The starting design is a nanobody that lies along a helical stretch of a bacterial NIPSNAP domain-containing protein, touching it with all three CDR loops and part of its framework. All structures and effects on binding described here are computed predictions, with no laboratory measurement behind them.

The target: MITVVRTFDVQHGKLQEAIAWATKMAAYQKETGSPSQPSVVRNINGAIDQLYYVVNWESLAIWEEWIKKGRQDPQLQQLLAERDTVFVAETVNLYETVG

The starting nanobody: EVQLVESGGGQVETGGSLRLSCQASGSTSSIDSMAWFRQRPGKEREFVATIIVEGDAATYGSSVKGRFTISRDNAKSTVYLQMNSLKPEDTAVYYCYALGFFGRSWGQGTQVTVSS

Numbering runs sequentially along each chain, without an antibody scheme. At one end of the site, the binder's Asp32 forms a salt bridge with target Arg71. In the middle, its Ser33 and Thr59 hydrogen-bond to target Gln77 and Gln78, respectively. At the far end, its Arg104 pairs with target Asp84 and Glu90. All replacements are in the binder, and each mutant is built on the current lead, the best design so far.

Do Asp32Asn and Tyr97Met strengthen binding? No, predicted binding gets far weaker, and the nanobody cannot be placed reliably. Asparagine in CDR1 lacks the charge that pairs with target Arg71, while methionine in CDR3 lacks the ring of the tyrosine that rests on target Ala81. Either loss could matter.

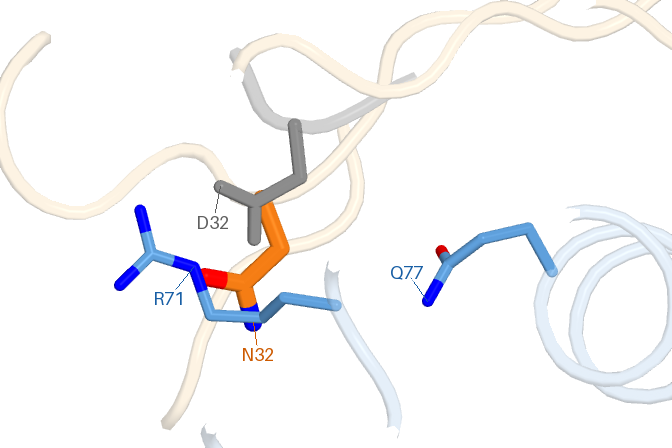
Asp32Asn near target Arg71 and Gln77, with the old side chain gray, the new one orange and target residues blue. The close-ups each come from a single predicted structure, whose polar contacts are dashed; the text counts only contacts that most of the models share.

Is binding gained or reduced with Ile52Val? Gained, by prediction, and this mutant becomes the current lead. Valine, one carbon smaller, keeps this CDR2 position against target Gln72, Pro74 and Gln77. The partners are unchanged, so an easier fit is only a plausible explanation.

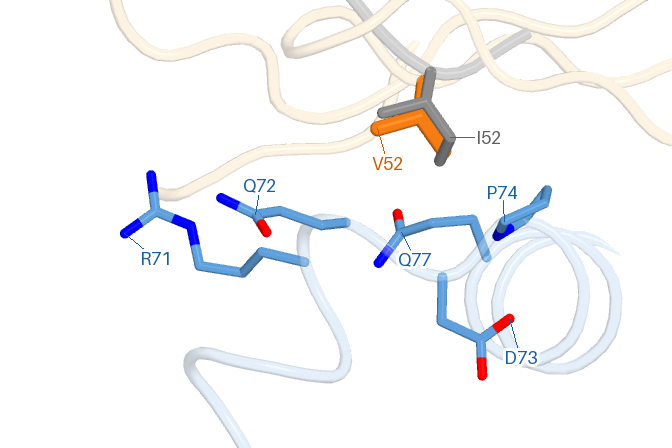
Ile52Val beside target Gln72, Pro74 and Gln77.

Compared with the current lead, do Asp32Met, Val52Ala and Thr59Ala improve binding? No, predicted binding declines sharply, and no dependable pose emerges. Methionine cannot form the salt bridge to target Arg71, Ala52 offers less packing surface, and Ala59 lacks the hydroxyl for bonding to target Gln78. Their effects cannot be separated.

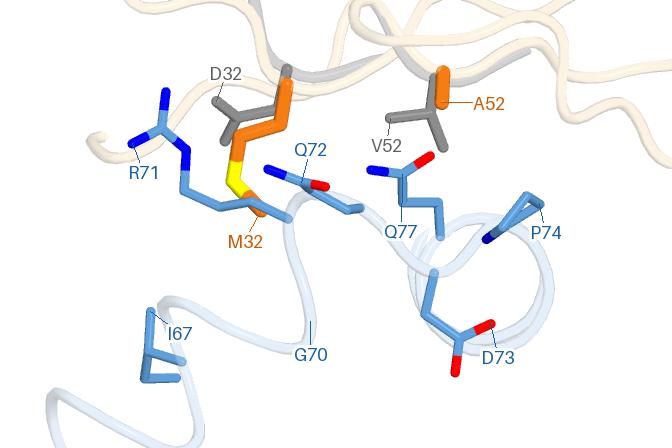
Val52Ala and Asp32Met near target Arg71, Gln72 and Pro74.

Does the mutant with Thr28Val, Val52Leu and Glu54Ala bind more tightly? No, it is predicted to bind less tightly. Position 28 has no steady contact, and 54 only grazes target Gln72 either way. Leu52 additionally reaches target Asp73, while binder Thr50 shifts from target Gln77 to Gln78, suggesting that the longer side chain nudges CDR2 out of place.

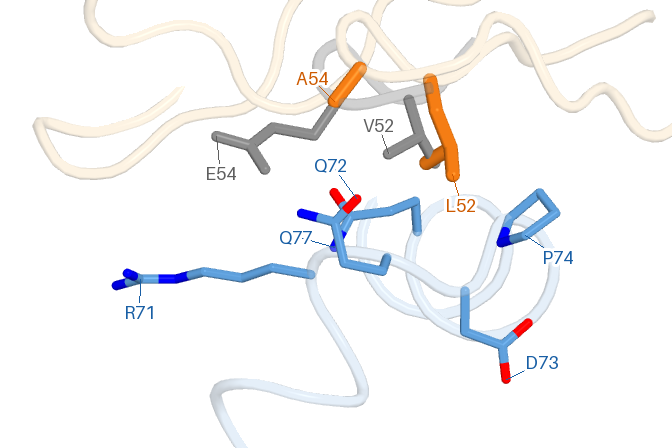
Val52Leu and Glu54Ala beside target Gln72, Asp73 and Pro74.

If Asp32Asn and Tyr97Gln were the only differences, would binding stay the same? No, it is expected to decrease, and the pose becomes uncertain. The charge facing target Arg71 is again missing. So is binder Tyr97, which in the current lead touches target Ala81 and Asp84 and hydrogen-bonds to the latter.

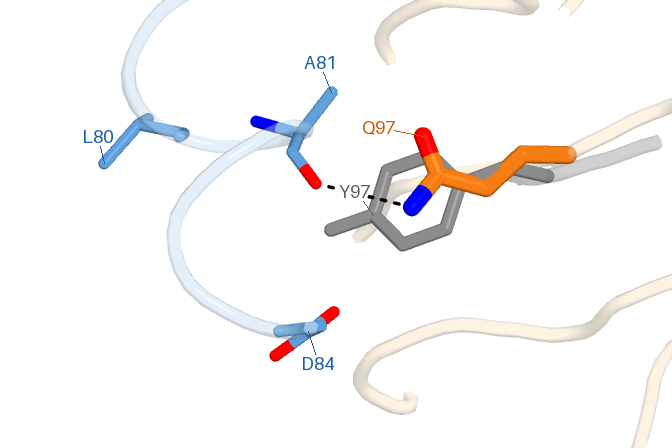
Tyr97Gln near target Leu80, Ala81 and Asp84.

Are Glu54Ala and Ala57Gly a help, a hindrance, or neither? A predicted help, and both are carried forward. Position 54 still just brushes target Gln72, while 57 goes from resting on target Pro74 to hardly meeting it. These contacts do not explain the gain, though glycine may let CDR2 bend more comfortably.

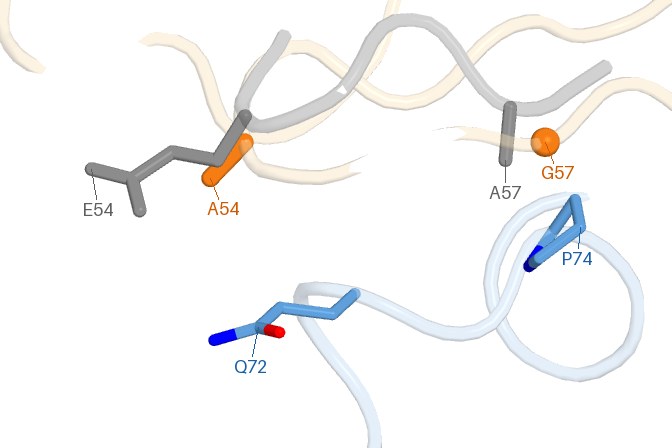
Glu54Ala and Ala57Gly beside target Gln72 and Pro74.

Do Ser33Gly, Thr50Asp and Ala58Arg strengthen binding? No, computed binding is much weaker, with no trustworthy placement. Glycine removes the serine that hydrogen-bonds to target Gln77, and aspartate puts a charge where threonine lies against target Gln77 and Gln78. Arginine adds bulk where alanine skims target Pro74. Any of these could disturb the fit.

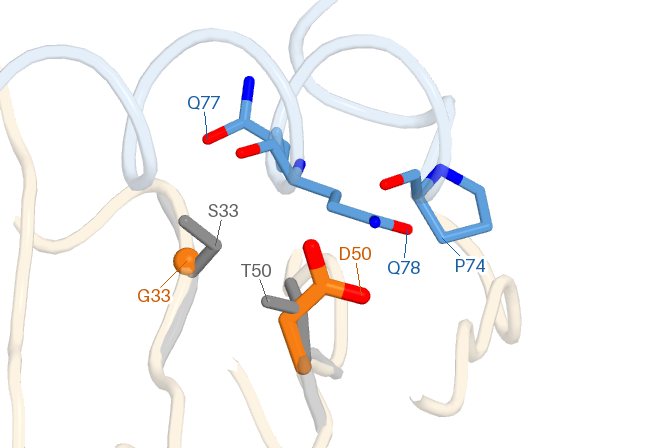
Thr50Asp and Ser33Gly, laid onto the current lead's pose, near target Gln77 and Gln78.

Is binding gained or reduced with Met34Ile, Val52Leu and Gly57Ala? Reduced, in the prediction. Position 34 makes no lasting contact, Ala57 settles back onto target Pro74, and binder Arg104 regains its salt bridge to target Glu90. Leu52 again reaches target Asp73 as binder Thr50 loses target Gln77, a repeat that casts suspicion on leucine.

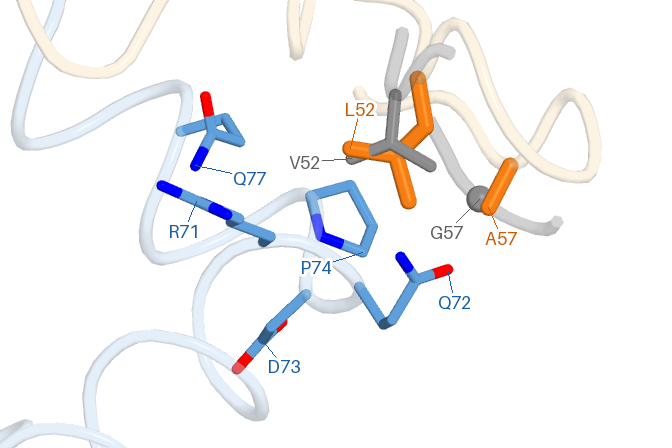
Val52Leu and Gly57Ala near target Asp73, Pro74 and Gln77.

Against the current lead, do Phe101Glu, Gly103Val and Arg104Lys improve binding? Yes, predicted binding improves, and all three CDR3 replacements stay. Positions 101 and 103 have no steady target contact before or after. Lys104 keeps the salt bridge to target Asp84, despite sitting near the target's positive Arg83. Binder Phe37 and Trp106 gain contacts with target Glu82 and Thr85, respectively, so the framework may seat better.

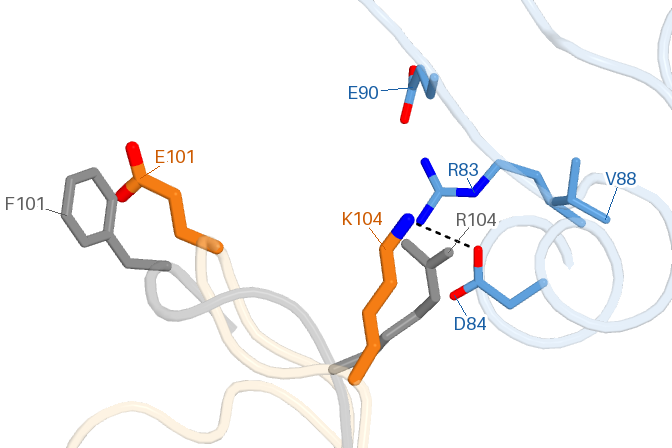
Arg104Lys and Phe101Glu with target Arg83, Asp84 and Glu90.

Does the mutant with Ala54Gly and Leu99Gln bind more tightly? No, less tightly, as modelled. Binder Ala54 now rests on target Gln72, and glycine loosens that contact. In CDR3, Gln99 still meets target Leu80 and adds hydrogen bonds to target Gln77 and the Ala81 backbone. Those bonds may not repay the cost of taking a polar group out of water.

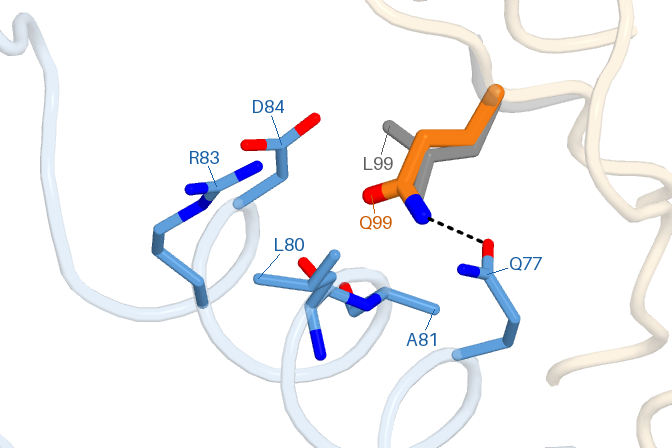
Leu99Gln beside target Gln77, Leu80 and Ala81.

With only Asp32Tyr and Val52Gln changed, would binding remain the same? No, it is predicted to fall steeply, leaving no reliable pose. Tyrosine cannot replace the charge pairing with target Arg71, and glutamine is longer and more polar than the valine against target Pro74. Both may contribute.

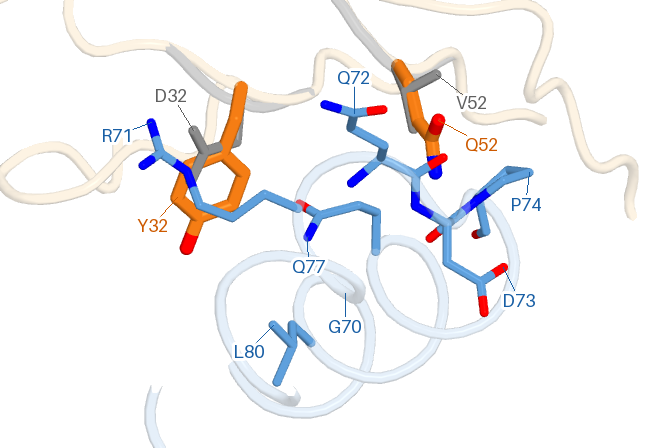
Val52Gln and Asp32Tyr, laid onto the current lead's pose, near target Arg71, Pro74 and Gln77.

Is Val52Tyr a help, a hindrance, or neither? A large predicted hindrance, and the binder finds no convincing position. This mutant isolates position 52: an aromatic ring is probably too big for the space valine occupies among target Gln72, Pro74 and Gln77.

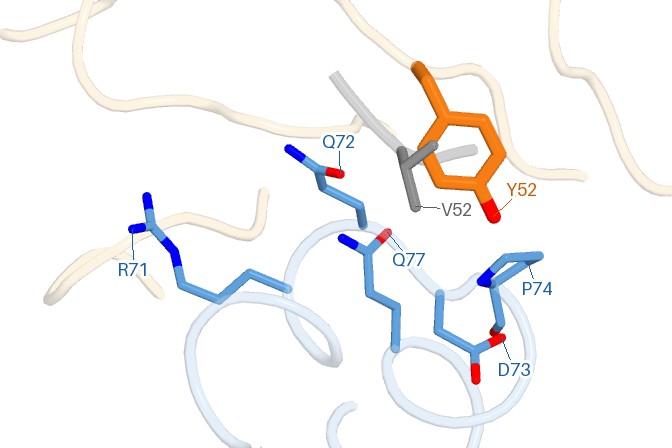
Val52Tyr beside target Gln72, Pro74 and Gln77.

Do Ala54Asp, Tyr97Gly and Leu99Pro strengthen binding? No, modelled binding weakens. Asp54 scarcely reaches target Gln72, and Gly97 gives up tyrosine's hold on target Ala81 and Asp84. Pro99 keeps target Leu80 and adds Ala81, while binder Phe102 picks up target Arg83, Phe87 and Val88. The new contacts apparently do not compensate.

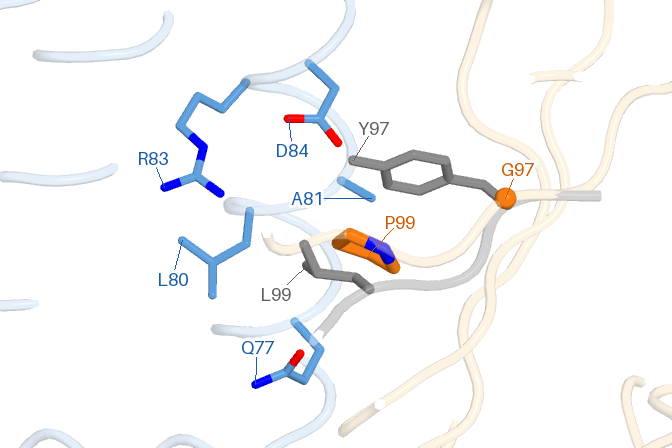
Leu99Pro and Tyr97Gly near target Leu80, Ala81 and Asp84.

Is binding gained or reduced with Val53Ile? Neither: the prediction is about the same, so valine stays. Although next to position 52, neither side chain makes steady contact with the target, which may explain the tolerance.

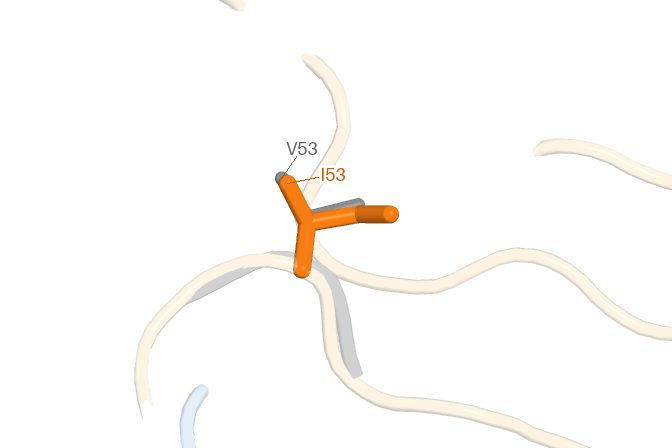
Val53Ile, with no target residue close enough to draw.

Compared with the current lead, do Thr28Val, Met34Val and Gly55Ser improve binding? No, predicted binding is on a par, and none is kept. The two CDR1 positions remain without stable target contacts, and Ser55 in CDR2 adds only a glancing touch on target Gln72.

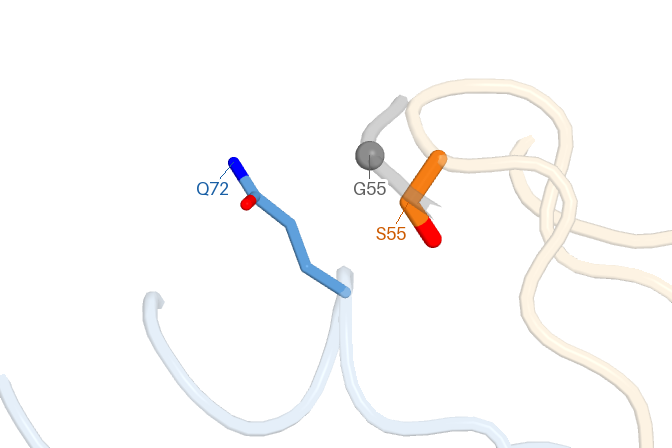
Gly55Ser near target Gln72.

Does the mutant with Ser33Asp, Thr50Gln and Tyr97Gly bind more tightly? No, it is predicted to bind far less tightly, with its placement unresolved. Two small hydroxyl-bearing side chains against target Gln77 become charged or longer, possibly crowding it, while the tyrosine that bonds to target Asp84 disappears.

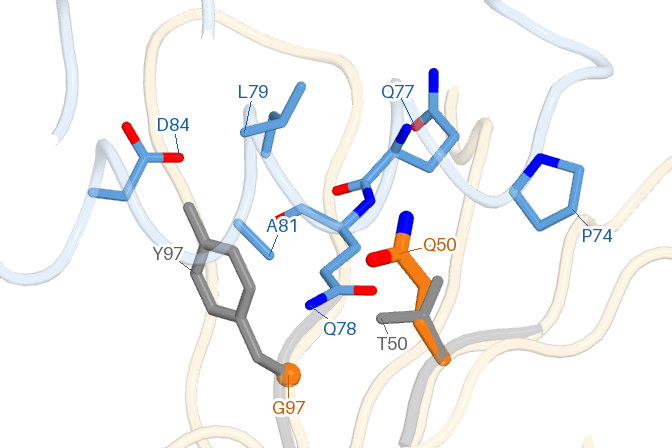
Thr50Gln and Tyr97Gly, laid onto the current lead's pose, near target Gln77, Ala81 and Asp84.

If Phe102Gly were the only difference, would binding remain the same? Yes, roughly, according to the prediction, and the current lead stands. Neither residue holds a target contact at this CDR3 position, so losing even a large ring seems to cost little.

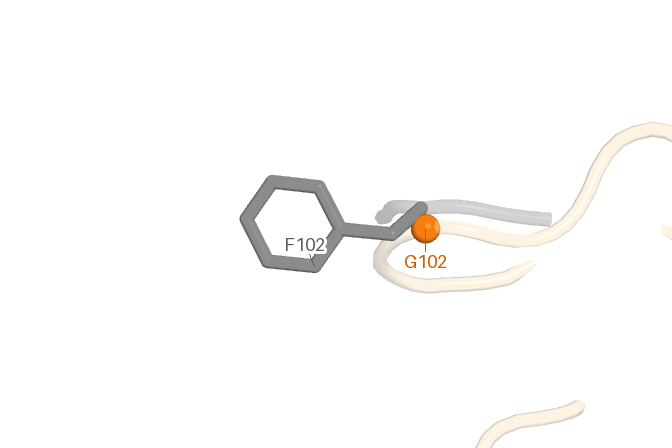
Phe102Gly, with no target residue near enough to show.

The best design carries Ile52Val, Glu54Ala, Ala57Gly, Phe101Glu, Gly103Val and Arg104Lys. It is predicted to bind far better than the start, with moderate confidence in its interface.

Its sequence: EVQLVESGGGQVETGGSLRLSCQASGSTSSIDSMAWFRQRPGKEREFVATIVVAGDGATYGSSVKGRFTISRDNAKSTVYLQMNSLKPEDTAVYYCYALGEFVKSWGQGTQVTVSS

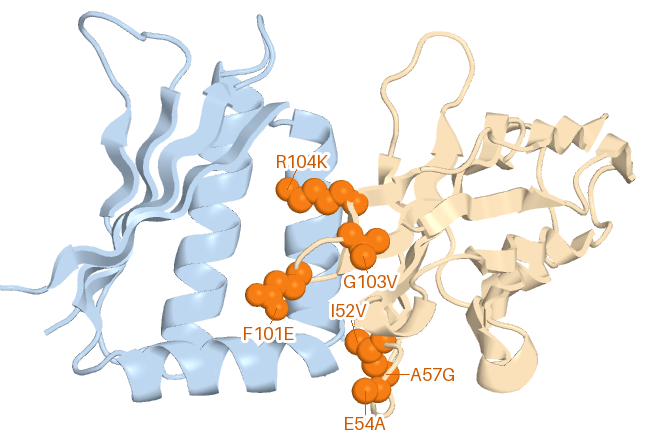
The final complex, with the target pale blue, the binder pale orange and side chains that differ from the start as orange spheres.

So what does this target want? The predictions favor a compact hydrophobic side chain at binder position 52, against target Gln72, Pro74 and Gln77. Valine beats both isoleucine and tyrosine in single replacements. Evidence from combined replacements points to a negative Asp32 facing target Arg71, small polar Ser33, Thr50 and Thr59 along target Gln77 and Gln78, hydrophobic Leu99 on target Leu80, and aromatic Tyr97 reaching target Ala81 and Asp84.

Binder Ala54 and Gly57 are favored as a pair, and Glu101, Val103 and Lys104 as a group that keeps a positive charge at target Asp84. The framework completes the modelled interface, with aromatic Phe37, Phe47 and Trp106 on the helix and Glu44 paired with target Lys14, though these positions are never varied.

The predictions argue against bulk at binder position 52 and, less directly, against losing the charge at 32, removing the tyrosine at 97 or crowding target Gln77. Extra contacts alone are a poor guide, since several mutants add them and are still predicted to bind more weakly.